# A nanobody against an allophanate hydrolase C-terminal domain protein

The starting design is a nanobody of 118 residues that sits against its target using its framework face as well as its three CDR loops. The target is an allophanate hydrolase C-terminal domain-containing protein from Pseudomonadota. All structures and outcomes here are computed predictions, unverified by experiment.

Target sequence: MIISNHSSAQIMQIAVVGAHLAGMPLHYQLTDRGCHFIKACKTASSYRLYALANTNPSKPGLVRVSEAGVAIDLEVYEMPIIEVGSFLNLIGHPLGLGSVELDDGAWVKGFICEPQAIISGVDISQFGGWRPYVRGLG

Starting nanobody: EVQLQESGGGLVQAGGSLRLSCAASGSISSFDWTGWYRQAPGKQREVVAVIFSNGNTYYVDSVKGRFTISRDNAKNTVYLQMNSLKPEDTAVYYCNVGPKSRPGGTEWGKGTLVTVSS

Modelled complex:
């Protein structure tokens, strides 16, 4: 069946902050779904980033805070809507997709974590992002 | 851009073993991680195992205890030892890498076919 090729082909933007960043081991889940890179940018200065306990591979948790937030590195991709369901099924506890504010004031869907997960996590916000954090582990 | 060549696949009976090899253009010591992935007919590609530069490893639950990822820096090769193979392991296996520099992605190789007969 040929999918209708009208200009209203459905896409959405997704922001990634950890294992899906370019050059990271799960980035293939985006490229295999025909995702296209939009930009590298930061969250608004209202976020903290945690290295989550008991995750393998190691995963970050992004949380929005009312005080002492910082801007966290992220990348934004376009994903075809027909691929979103299968992508969402790959996202395991304690992560999910929610709304994330970017440094330009835009809101996009992106990775967030359940509040309980940060209790045992390590606040890594001083690194500014997952990429600098994981390179510092070596 | 890094070039990847997988080898070592073949037809094997259930319960058997295979060792896959991945040769990369460039030194494997320059990668933050190296991983094995697989794609069964009609299914989406999935991560199987990853080894990080610090030696830490990851395995998908379905292969834990049966598969071992390793590196040999002297031979510049990454291996996937697959033991106790099951028909569900039948797939094309691919390797991929994460260079320390952030170049424009790494293209997938052709992979190596593993067929496990019951």
């Amino acid at each position: 069946m040929i999918i209708s090729n009208h200009s209203s082909a459905q896409i959405m933007q997704i922001a990634v902050v950890g294992a899906h960043l370019a050059g990271m081991p799960l980035h293939y889940q985006l490229t295999d779904r025909g995702c296209h890179f939009i930009k590298a940018c930061k969250t608004a200065s209202s976020y903290r980033l945690y290295a989550l306990a008991n995750t393998n591979p190691s995963k970050p948790g992004l949380v929005r805070v009312s005080e002492a937030g910082v801007a966290i590195d992220l990348e934004v991709y376009e994903m075809p809507i027909i691929e979103v369901g299968s992508f969402l099924n790959l996202i395991g506890h304690p992560l999910g997709l929610g709304s994330v504010e970017l440094d330009d004031g835009a809101w996009v869907k992106g990775f967030i974590c359940e509040p309980q997960a940060i209790i045992s996590g390590v606040d890594i916000s001083q690194f500014g992002g997952w990429r600098p954090y994981v390179r510092g582990l070596g | 851009e890094v070039q990847l060549q997988e080898s070592g696949g073949g037809l094997v009976q259930a319960g058997g073993s295979l060792r896959l090899s991945c040769a990369a253009s460039g030194s494997i010591s320059s990668f933050d991680w190296t991983g094995w992935y697989r794609q069964a007919p009609g299914k989406q590609r999935e991560v199987v195992a990853v080894i990080f530069s610090n030696g830490n490893t990851y395995y998908v639950d379905s292969v834990k205890g049966r598969f071992t990822i390793s590196r040999d820096n002297a031979k510049n090769t990454v291996y996937l030892q697959m033991n106790s193979l099951k028909p569900e392991d039948t797939a094309v296996y691919y390797c991929n890498v994460g260079p320390k520099s952030r170049p424009g992605g790494t293209e997938w190789g052709k992979g190596t076919l593993v067929t496990v007969s019951s």

Numbering is sequential along each chain and follows no antibody scheme. The binder's W33, Y37, V50 and F52 gather around the target's G23–P25 loop, while its Y58 lies against a second loop at N56 and P57. Framework residues Y37, R45, V47 and W108 surround target Y28. Both chains have a D32: the binder's forms a salt bridge with target R135, and the target's forms one with binder R45.

## Around the target's two proline loops

The first trial combines T57R, Y58G and G98I. Binder Y58 rests against target N56 and P57, while T57 only grazes N56 and G98 grazes G23. In silico, the three replacements should lower affinity sharply. The variant has no reliable placement on the target. Glycine removes a ring that covered a proline, a plausible cost, but the other two replacements may share the blame.

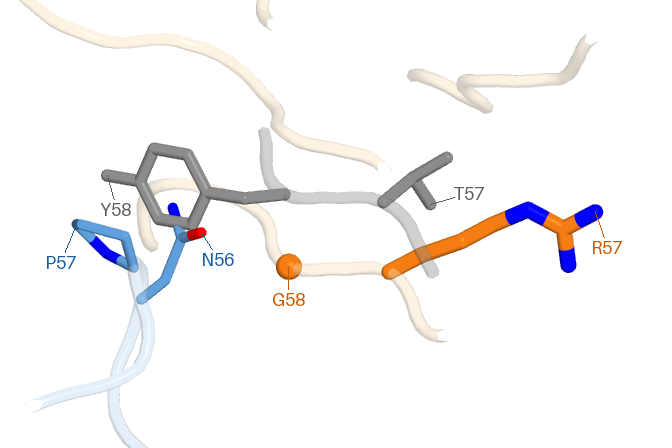
Y58G and T57R near target N56 and P57, with old side chains in gray, new ones in orange and target residues in blue. The close-ups each come from a single predicted structure, whose polar contacts are dashed; the text counts only contacts that most of the models share.

The next trial pairs V50D, at a valine touching target P25, with T57L, at the threonine beside target N56. The change seems to hurt predicted binding badly, and again no dependable pose emerges. A carboxylate against a nonpolar proline ring would give up water for little return, though this pair cannot isolate that effect.

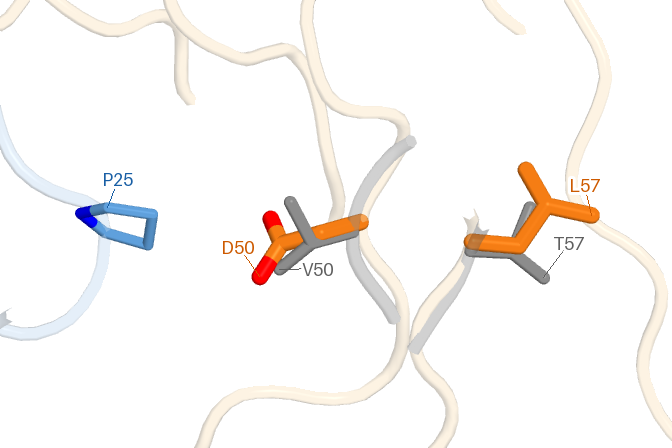
V50D and T57L near target P25, with the variant laid onto the earlier design's pose.

W33R and K100V come next. Binder W33 covers target G23, M24 and P25 and hydrogen-bonds to the G23 backbone, while the K100 backbone bonds to target R135. The pair is predicted to be strongly affinity-reducing, and the model cannot place the binder with confidence. Losing the indole is the likelier cause, since a flexible, charged arginine offers no comparable nonpolar surface.

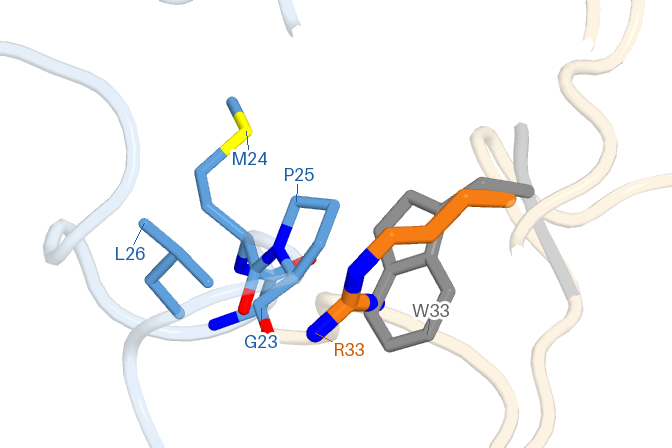
W33R beside target G23, M24, P25 and L26, with the variant laid onto the earlier design's pose.

Another trial replaces the same tryptophan, combining W33V with T57E and P99Y. Binder T57 and P99 only brush target N56 and R135, respectively. The model suggests that this set leaves affinity far lower than before, with no settled pose. Valine is nonpolar but lacks tryptophan's reach and side-chain hydrogen-bond donor. Both W33 trials fit a need for the indole, though neither tests it alone.

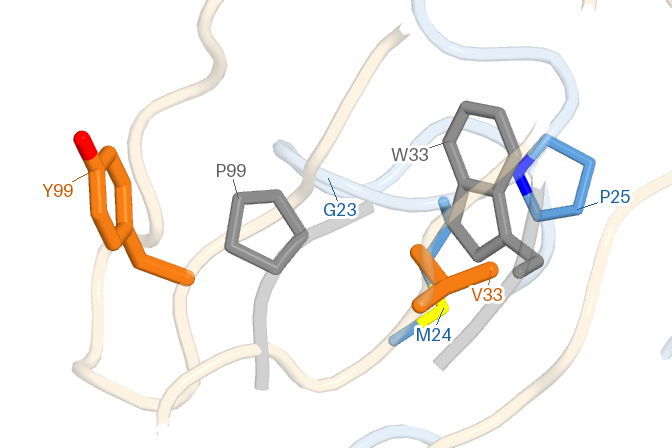
W33V and P99Y with target G23, M24 and P25.

V50A, tried alone, shortens the binder side chain that touches target P25. The variant shows much poorer predicted binding and has no trustworthy pose. Removing just two methyl groups is enough, which suggests that valine fills a snug space at P25 or supports the aromatic residues around it.

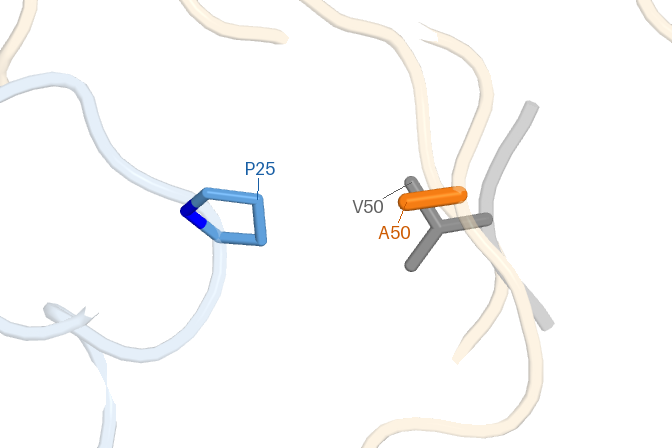
V50A next to target P25.

## The N56 loop and the target's C-terminal helix

D32G, Y58D and K100N alter the binder's salt bridge to target R135, its ring against N56 and P57, and the residue whose backbone bonds to R135. With these in place, the binder is predicted to underperform the best design so far. D58 still touches N56 and P57, but G32 and N100 make no lasting contact. The pose shifts, bringing binder P99 onto M24 and taking F52 off P25. Losing both links to R135 along with some proline packing may account for the decline.

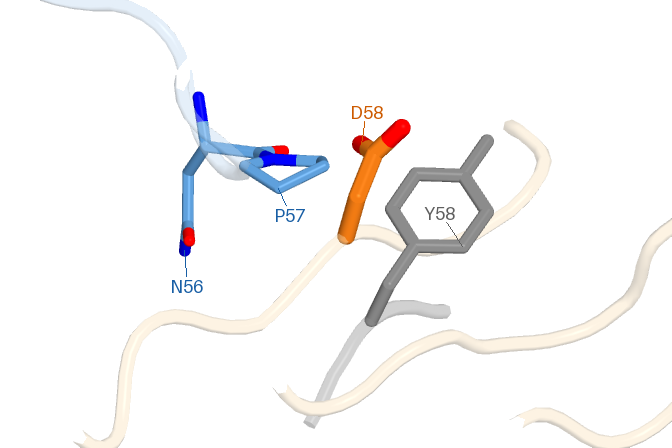
Y58D beside target N56 and P57.

The following trial again replaces the tyrosine at target N56 and P57 with Y58D, now alongside K100Q at the backbone link to R135. In silico, the pair should not appreciably alter affinity, so the starting design stays. D58 keeps both contacts and adds hydrogen bonds to the side chain and backbone of target S58, while Q100 only skims G23. In a shifted pose, binder Y59, P99 and P103 gain contacts with N56, G23 and A22, respectively. These gains may offset the losses, and the ring at position 58 appears replaceable.

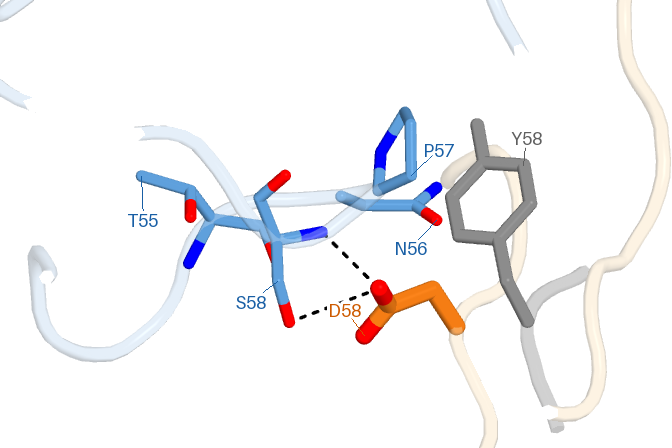
Y58D with target T55, N56, P57 and S58.

R102E reverses the charge of a CDR3 arginine that lies against target R131, another positive residue. The change seems to help predicted binding, and the variant becomes the best design so far. E102 forms no salt bridge and merely brushes target A22. The pose shifts, setting binder P99 against G23 and P103 against target A22 and F37, while binder D32 loses its bridge to R135. Relief of charge repulsion and better loop packing are both plausible reasons.

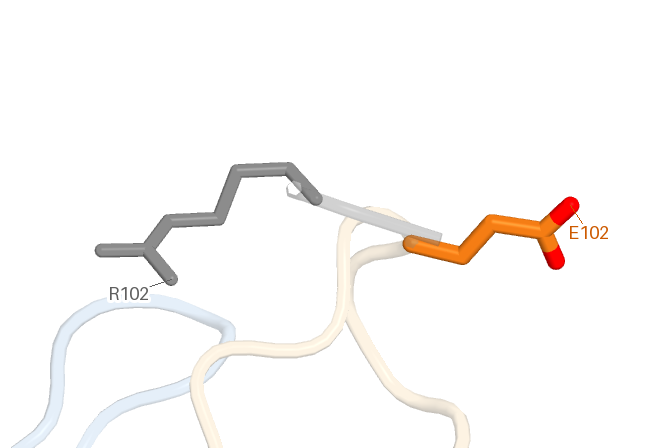
R102E, with the old binder laid onto the new pose and no target residue close enough to be drawn.

With E102 carried forward, the next trial makes T57S and G98E. The backbone of binder T57 now bonds to target N56, and G98 lies lightly against G23. The pair is computed to be strongly affinity-reducing. S57 loses its hold on the target and E98 presses against G23. Binder D32 regains R135, but P103 leaves target A22 and F37. A charged side chain in place of glycine may disturb CDR3, although T57S could also contribute.

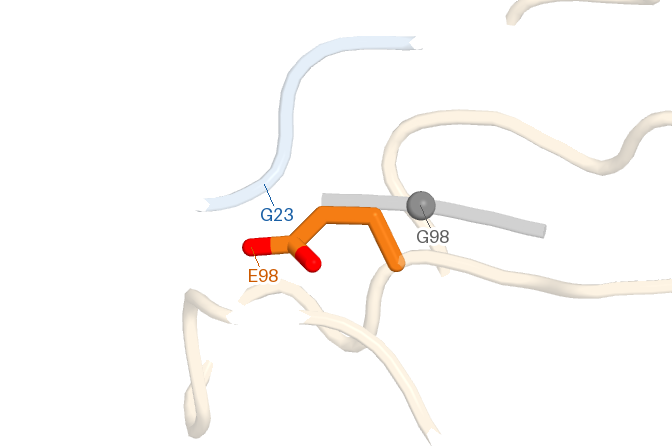
G98E beside target G23.

Y58Q alone then replaces the ring lying against target N56 and P57. The model suggests that it leaves affinity much lower than before. Q58 touches P57 and S58 and bonds to the S58 backbone, but gives up N56. Binder V47 also comes off Y28, and F52 off P25. In this setting, the new hydrogen bond apparently cannot repay the lost packing.

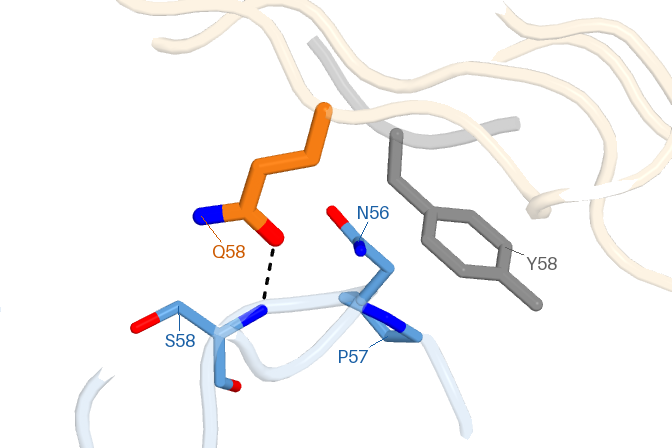
Y58Q with target N56, P57 and S58.

The next trial makes Y58Q together with F52W and E102R. In the best design so far, binder Y58 covers target N56 and P57, F52 meets P25, and E102 grazes A22. The variant shows better predicted binding, and all three replacements are carried forward. W52 spans target P25, S58 and V134. Q58 touches N56, P57 and S58, bonding to both the side chain and backbone of S58. The restored R102 has no steady partner, so its earlier contact with R131 does not return.

The pose shifts too: binder D32 regains R135, V47 trades Y28 for a backbone bond to N56, and R45 trades its bridge to target D32 for a backbone bond to Y28. The larger ring at 52 may supply the packing that Q58 lacked on its own, but its effect cannot be separated from that of E102R.

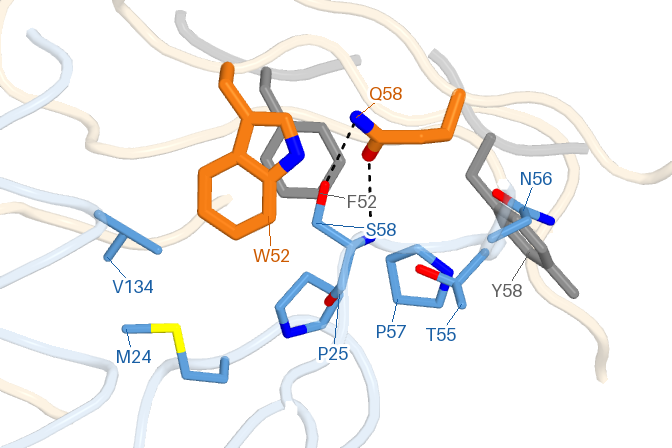
Y58Q and F52W with target M24, P25, the T55–S58 loop and V134.

## The rim near R135 and the chain's end

D32N, Q58H and G104N replace the binder's salt bridge to target R135, its glutamine on the N56–S58 loop, and a glycine grazing G23. With these in place, the binder is predicted to fall far short of the best design so far. N32 only brushes V134 and R135, and N104 finds no partner. H58 keeps one hydrogen bond to S58 but loses the one to its backbone. Binder V47 switches its backbone bond from N56 back to Y28, and R45 regains target D32. A looser grip on the N56 loop may be part of the cost.

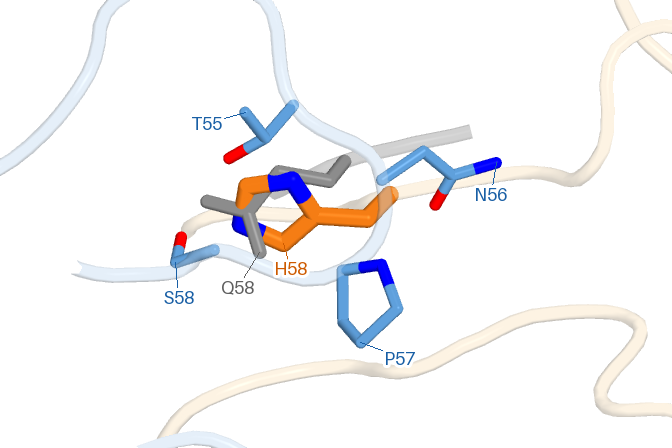
Q58H with target T55, N56, P57 and S58.

V50A, N54S and P103L change binder residues touching target P25, L137 and A22, respectively. In silico, they should lower affinity substantially. A50 and L103 have no persistent contacts, and S54 touches G138 instead of L137. Binder Q44 loses its bond to R33, W52 leaves S58, and Q58 leaves N56. Given its earlier result alone, V50A is the leading suspect.

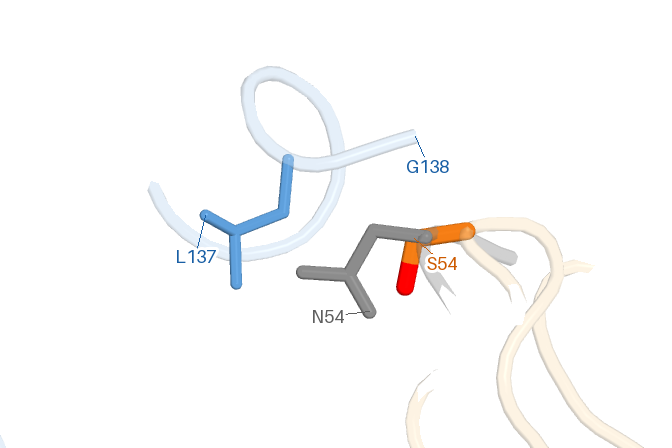
N54S near target L137 and G138.

D32R and G104F replace the binder aspartate paired with target R135 and the glycine near G23. The change seems to help predicted binding, and both replacements are kept. R32 lies along R135 despite their like charges and bonds to the backbone of G138, while F104 makes no stable contact. Binder S53 also bonds to the G138 backbone, Q44 bonds to the S86 backbone, and P99 settles against G23, though K100 loses its bond to R135. Arginine's reach to the chain's end may outweigh the repulsion, but an indirect effect of F104 remains possible.

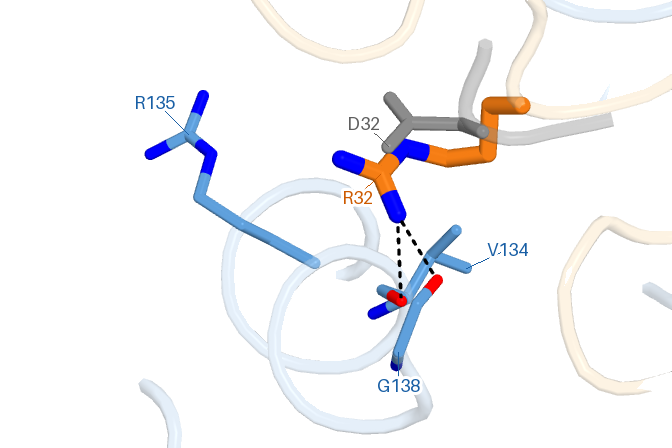
D32R with target V134, R135 and G138.

N54V and P99N replace a binder asparagine that now only grazes target L137 and the proline against G23. The pair is predicted to be strongly affinity-reducing. V54 touches G138, and N99 holds no contact. Binder R32 loses its bond to G138, V47 its bond to N56, and V50 its contact with P25. New links from binder R45 and W108 to target D32, and from Y59 to N56, apparently do not compensate. Losing proline may loosen CDR3, or valine may disturb the contacts at G138.

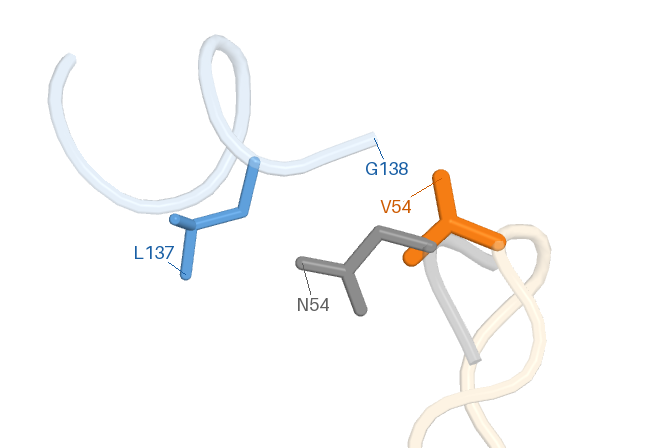
N54V near target L137 and G138.

## The complex as a whole

The best design overall is the one produced by D32R and G104F, which also carries F52W and Y58Q. Position 102 is arginine, as at the start. Its modelled interface is confident, and its predicted binding is far better than the starting design's.

Final nanobody: EVQLQESGGGLVQAGGSLRLSCAASGSISSFRWTGWYRQAPGKQREVVAVIWSNGNTQYVDSVKGRFTISRDNAKNTVYLQMNSLKPEDTAVYYCNVGPKSRPFGTEWGKGTLVTVSS

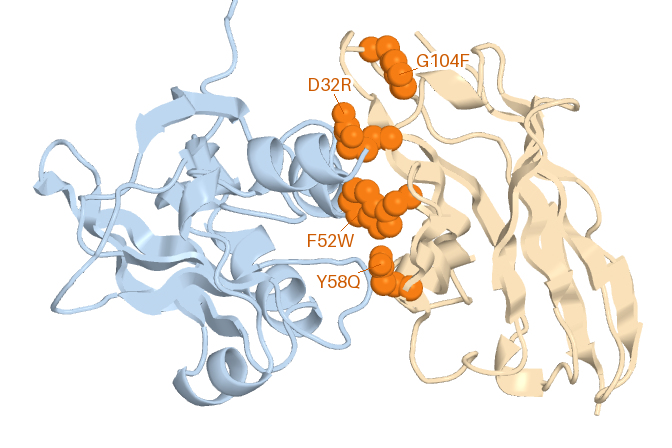
The whole final complex, with the target in pale blue, the binder in pale orange and the side chains that differ from the start as orange spheres.

The predictions favor close, nonpolar cover of the target's G23–P25 loop, with tryptophan at binder position 33, valine at 50 and a large aromatic at 52, where tryptophan also reaches target S58 and V134. Position 58 needs to stay against target N56 and P57. Tyrosine does so, and glutamine adds hydrogen bonds to S58, but it is favored only in the company of W52 and R102. At the rim, the favored design has a long hydrogen-bond donor at 32 reaching target G138, so the salt bridge to R135 appears dispensable. Framework Y37, R45 and W108 hold target Y28 in the best design, with Q44 and V47 adding hydrogen bonds, though none of these is tested by replacement.

The predictions weigh most clearly against shrinking binder V50. Less certainly, because these replacements come in groups, they also weigh against putting charge beside target P25 and against replacing binder W33, N54, T57, G98 or P99.